Student: A phenylalanine sits in a loop at this site, with two leucines close by. The target is a DUF2147 domain-containing protein from Chitinophagaceae, and the binder is a helical, 74-residue minibinder.

Target sequence: MKALLVSFAILTSAIAATAQDAAVGKWWTPKRDGQIEVFKATSGKYFGKLIWGKTPGKKDEKNPDPALRSRDLVGINLFTGFAYDADDKEWVDGKIYDPTSGKTYSCKLWLTDNNKVMNVRGYIGFSLLGRTEKFSRVE

Starting binder: MSKYEQALEILRRRYGDELTERIKEYLRRFLRAGLEADGYSGEELERRVDEEAREFLEDLGPLPDKEEAKRYLQ

Backbone model:
Amino acid sequence: MKALLVSFAILTSAIAATAQDAAVGKWWTPKRDGQIEVFKATSGKYFGKLIWGKTPGKKDEKNPDPALRSRDLVGINLFTGFAYDADDKEWVDGKIYDPTSGKTYSCKLWLTDNNKVMNVRGYIGFSLLGRTEKFSRVE
Amino acid sequence: MSKYEQALEILRRRYGDELTERIKEYLRRFLRAGLEADGYSGEELERRVDEEAREFLEDLGPLPDKEEAKRYLQ
């Protein structure tokens, strides 16, 4: 009897909205030196904003556009324009910006480990030629 | 066998020698253009292209069939 009341309270906080929104939330970078918040824009596309970085005030100094090099890294979108693919259960056709090189890659992502791990693959042309990094959900 | 050599063996087995070399050239051409834009040239440019191409090939993604791969290489 009493254990059920505790379980009921816990359950009300854990329900996810839909499969396509499973990527929404906060994620640790692979090296845990930053956090990205994934959100769904009004366009229906998914984005990821750098919301925290280990080095305060770090600038986007490798950006190919000189006018953008003085901007703070915190606050920029690193993931842009992802569309959910329900057949493959992936977010596809997006871009990832890597501020350490200043380069942007085509990108797709998918979740594993009960939606606790986000696999992010940046690629050139087609996904054969790419790199996959693992981001961890901020609990 | 190195991860790079294993990756090349996988590509050659799937696509044969000619298409594998086309895939490598496609990758190297993209990387060279970016490195040239960053100001590299000569031997240093080629060394950096070799290093970066190796890194990409050591982390191959899903292998499309031969005809699909050819379409990407146009």

Tutor: That is the target's F126; every residue we number above 100 belongs to the target, and the rest to the binder. All structures and outcomes here come from computed models of the interface, not from measurement.

Student: What does P64I do in the binder's loop?

Tutor: Predicted affinity decreases sharply. P64 rests against F126 and L128, whereas the mutant cannot be placed reliably. Proline's rigidity may hold the loop in shape.

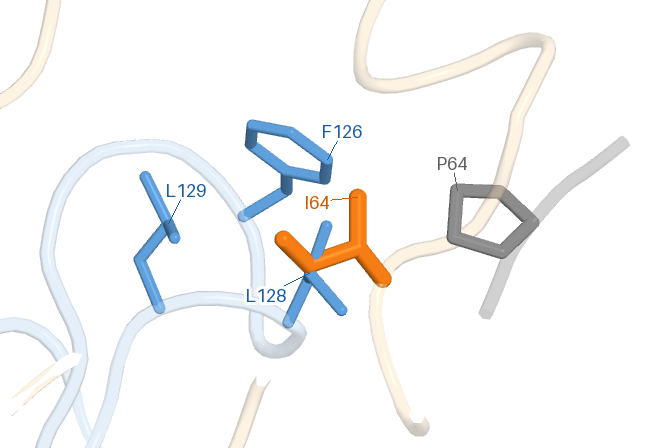
P64I overlaid on the earlier pose near F126, L128 and L129, with the old side chain gray, the new orange and target residues blue. Dashes in these pictures mark polar contacts in a single prediction; the description keeps to bonds found in a majority of the models.

Student: And Y26P, in helix 2?

Tutor: The calculation strongly disfavors it. Y26 lies against G125 and L129, and no dependable complex emerges with proline, which removes the ring and probably disrupts the helix.

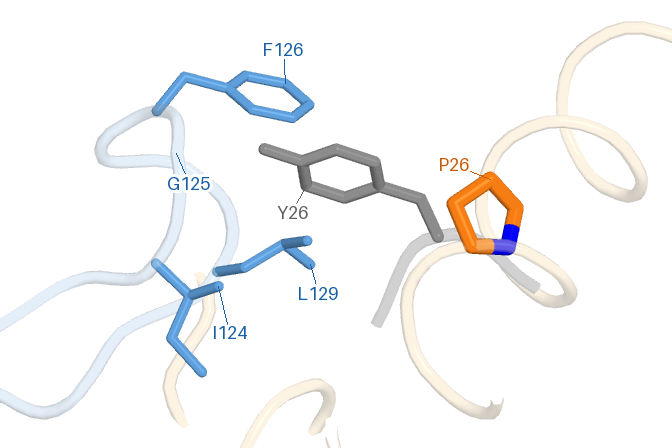
Y26P overlaid on the earlier pose, beside I124, G125, F126 and L129.

Student: What about G34M with D38M, further along that helix?

Tutor: Predicted affinity increases, making this mutant the current lead. G34 only grazes K103, while D38 forms a salt bridge with it. Both methionines pack against that lysine, and M38 also reaches S101. Elsewhere, L31 gains contact with I124 and L11 loses L128. Covering the lysine's hydrocarbon stem may outweigh the lost charge pair, though neither mutation is tested alone.

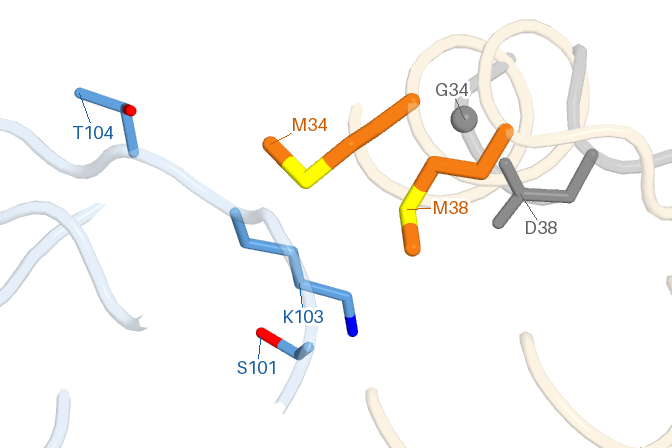
G34M and D38M beside S101, K103 and T104.

Student: Suppose we add E55D in helix 3 and A69L in helix 4?

Tutor: The pair is favored, and both carry forward. D55 keeps the salt bridge to R131, and L69 meets F126 where alanine has no steady contact. Y26 and L73 also gain F126 as P64 loses it, and M34 reaches Y105. Better enclosure of the phenylalanine is plausible, but either mutation could be responsible.

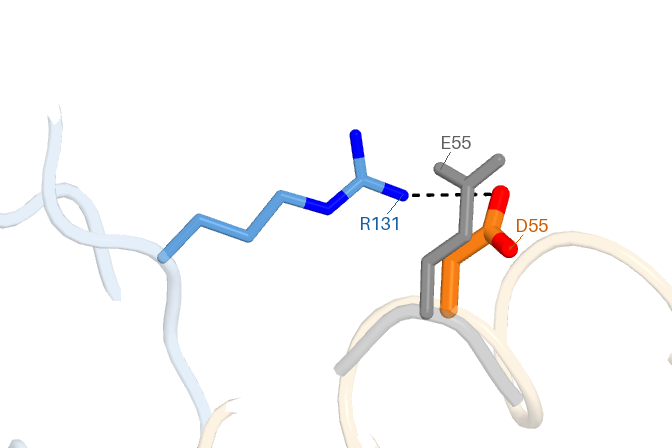
E55D beside the target's R131.

Student: How does E52Y in helix 3 fare with D59S in the following loop?

Tutor: Predicted affinity falls steeply. In the current lead, E52 pairs with K103, while D59 forms a salt bridge and a backbone hydrogen bond with R121, touches R131 and hydrogen-bonds to the T132 backbone. The mutant has no trustworthy placement, perhaps because two acids facing basic residues are gone.

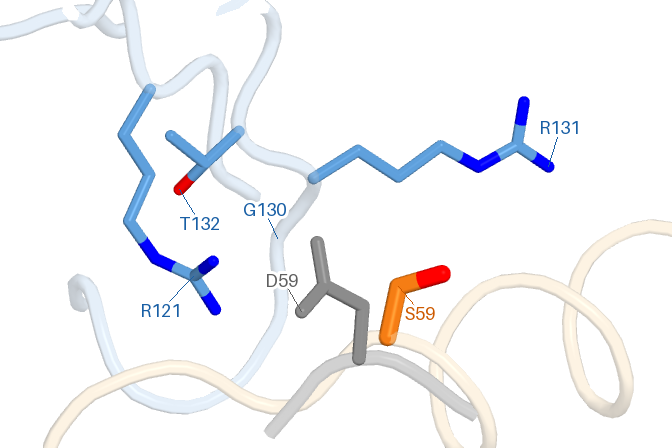
D59S overlaid on the earlier pose, near R121, G130, R131 and T132.

Student: And L57W in helix 3 with G61E in the loop?

Tutor: They are heavily disfavored. L57 just brushes L129, and G61 shares a backbone hydrogen bond with L128; the mutant's contacts are uncertain. Tryptophan may be too bulky, or the loop may need glycine's backbone freedom.

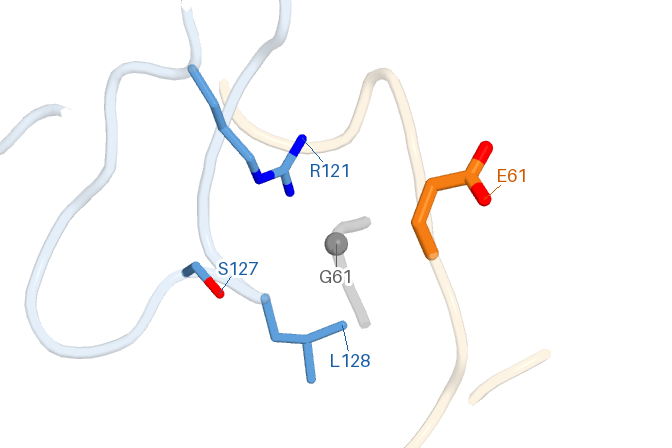
G61E with R121, S127 and L128.

Student: What happens with L31F in helix 2 plus D59N?

Tutor: There is a large decrease in predicted affinity, with no convincing pose. Phenylalanine could crowd the spot where L31 meets I124. Asparagine keeps aspartate's shape but lacks the charge to pair with R121, so either could be at fault.

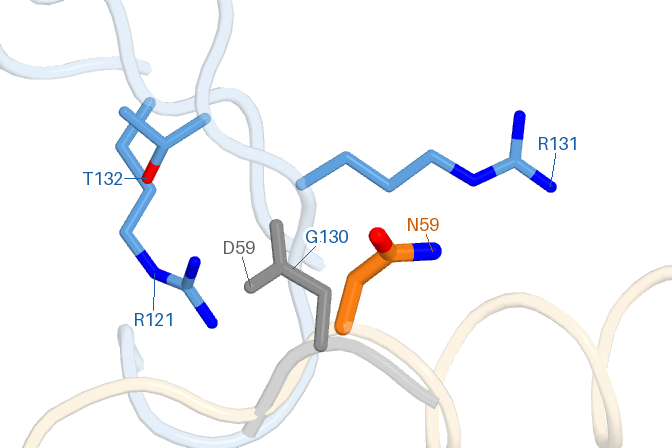
D59N overlaid on the earlier pose, facing R121, G130, R131 and T132.

Student: What about Y26E together with Y72E in helix 4?

Tutor: The calculation disfavors them by a wide margin. Both tyrosines touch F126, and Y26 also covers G125 and L129. With glutamates the binder finds no reliable position, presumably because charges suit this nonpolar patch poorly.

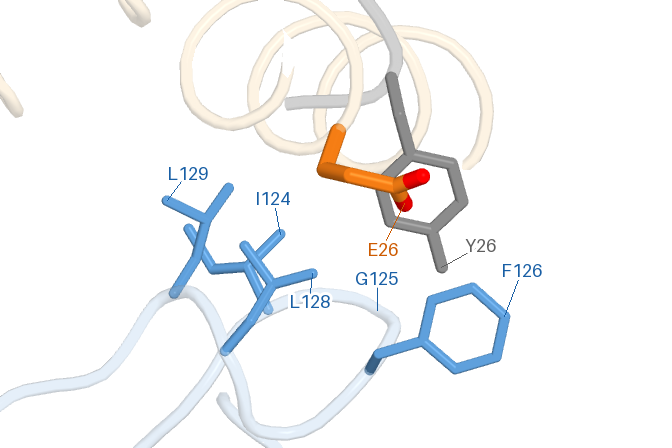
Y26E near I124, G125, F126, L128 and L129.

Student: And F30I alone, in helix 2?

Tutor: It is favored and joins the current lead. Both side chains pack against I124, so the contacts don't explain the gain. The smaller one may simply fit more comfortably.

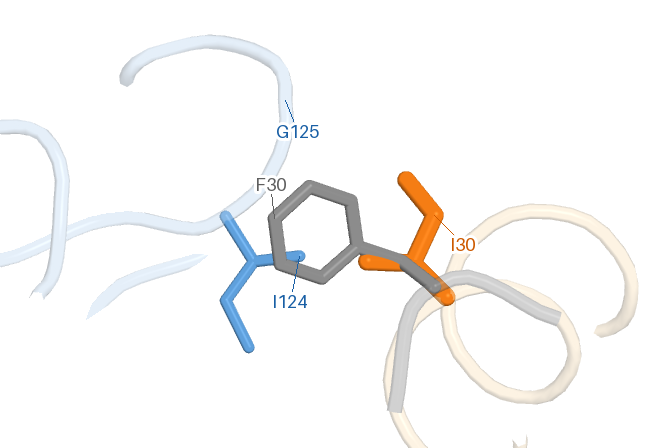
F30I beside I124 and G125.

Student: What if E52Y is paired with D59L?

Tutor: Predicted affinity drops greatly, and the binding arrangement is unresolved. Neither new side chain can form the old salt bridges to K103 and R121. Serine, asparagine and leucine at 59 all accompany large losses, which points to the aspartate, although each comes with a second mutation.

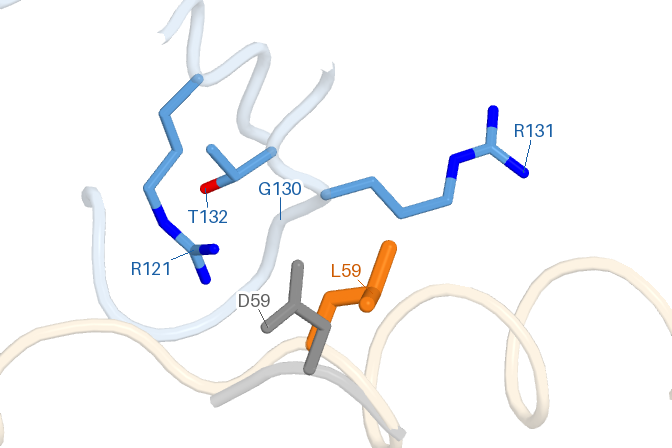
D59L overlaid on the earlier pose, among R121, G130, R131 and T132.

Student: How about M38A with the reversion D55E?

Tutor: That mutant is disfavored. Alanine loses M38's contact with K103, while either acid at 55 pairs with R131. The lost packing seems the likelier cause, but it isn't isolated.

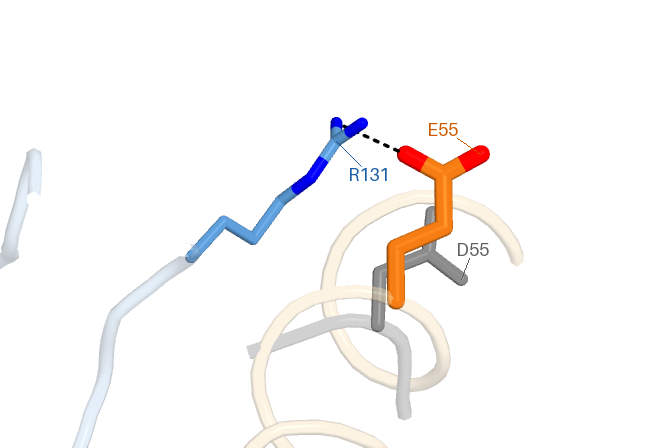
D55E next to R131.

Student: What does L35V do in helix 2?

Tutor: Predicted affinity decreases. Leucine lies against K103, which the shorter valine scarcely reaches. F56 gains contact with Y123, apparently without making up the difference.

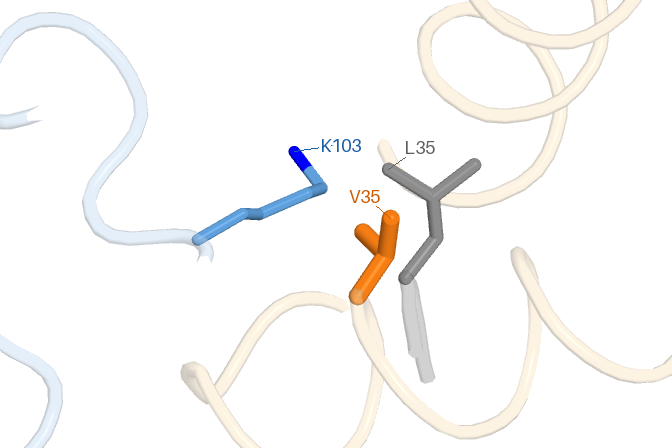
L35V next to K103.

Student: And L73E, in helix 4?

Tutor: It is strongly disfavored. L73 leans on F126, whereas glutamate makes no lasting contact with the target. This single mutation suggests that nonpolar cover around that ring matters.

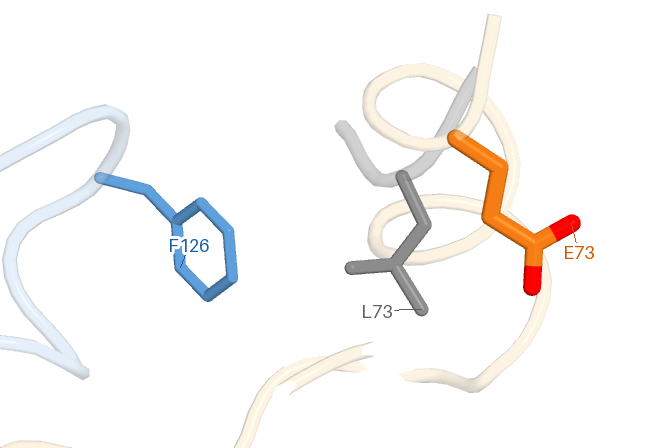
L73E with the target's F126.

Student: What comes of Y26Q with L69M?

Tutor: A steep decrease in predicted affinity. Y26 and L69 both meet F126 in the current lead, but the mutant cannot be positioned with confidence. Losing the ring that also spans G125 and L129 would fit the other results at 26, though methionine may contribute.

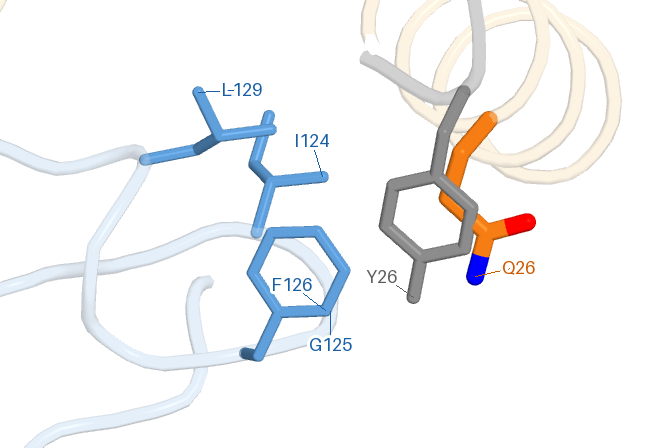
Y26Q beside I124, G125, F126 and L129.

Student: How does L27A fare in helix 2?

Tutor: Predicted affinity increases, and this becomes the current lead. Leucine packs against I124 and L129, which alanine only skims. L57 now settles against L129, while I23 loses that contact and D55 loses its bridge to R131. The contacts give no clear explanation; relief of crowding is one possibility.

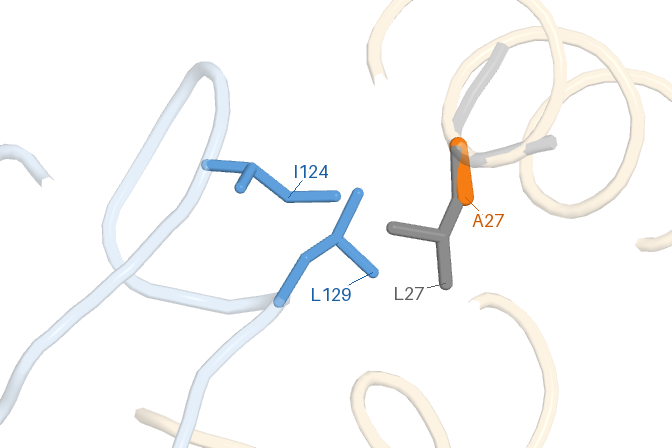
L27A near I124 and L129.

Student: And L60I in the loop with L69F?

Tutor: The calculation heavily disfavors the pair. I60 still touches L128, F69 keeps F126 and adds L128, and I23 gains F126 and L129. These added contacts don't account for the loss, though altered branching or extra bulk might strain the fit.

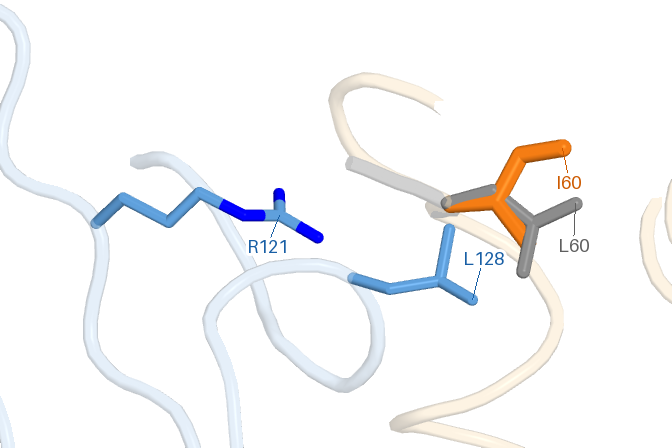
L60I beside R121 and L128.

Student: What about A27K?

Tutor: Predicted affinity decreases greatly. Where alanine hardly meets the target, lysine packs against L129 and hydrogen-bonds to the L128 backbone, but brings its positive charge near R121. The binder shifts: Y26 loses G125 and F126, and I30 loses I124. E52 gains a bridge to R131, P64 meets F126 and Y72 meets G125, yet repulsion and displaced packing probably outweigh these.

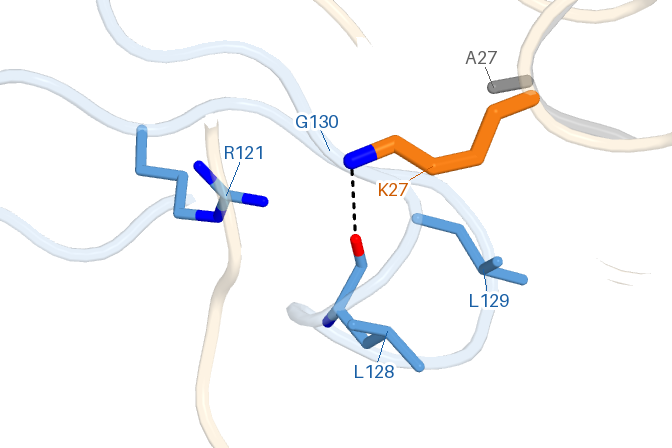
A27K near R121, L128, L129 and G130, with the old binder overlaid on the new pose.

Student: Which design comes out best overall?

Tutor: The one carrying L27A, F30I, G34M, D38M, E55D and A69L. Its predicted affinity is far above the start's, and its interface is modelled with confidence.

Its sequence: MSKYEQALEILRRRYGDELTERIKEYARRILRAMLEAMGYSGEELERRVDEEARDFLEDLGPLPDKEELKRYLQ

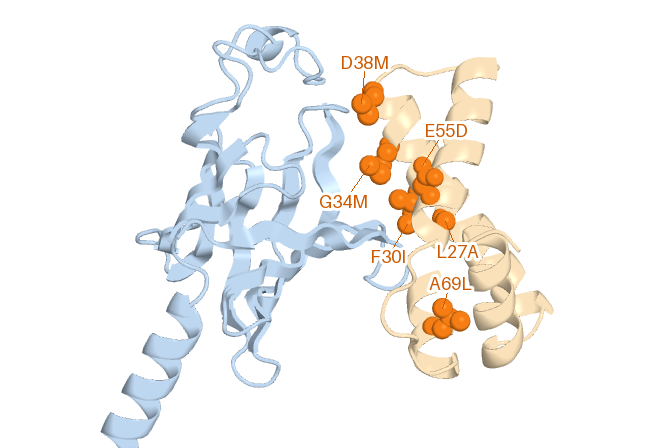
The final complex, with the target pale blue, the binder pale orange and side chains that differ from the start as orange spheres.

Student: So what does this target want from a binder?

Tutor: The predictions favor nonpolar cover for the target's loop: Y26 across G125, F126 and L129, with L69 and Y72 against F126 and leucine kept at 73. L57 and L60 meet L129 and L128. On the strands, I30, L31 and F56 cover I124, and long hydrophobic side chains at 34, 35 and 38 suit the region around K103.

The favored designs also keep polar anchors: E52 opposite K103, D59 opposite R121 and T132, and backbone hydrogen bonds from G61 to L128 and, in the best design, F56 to G130. Position 27 does best with a small alanine, and proline is preferred to isoleucine at 64.

The calculation disfavors proline at 26, positive charge at 27 near R121, and acids in place of the side chains around F126. Removing the charge at 59 also looks costly, though that evidence comes only from paired mutations.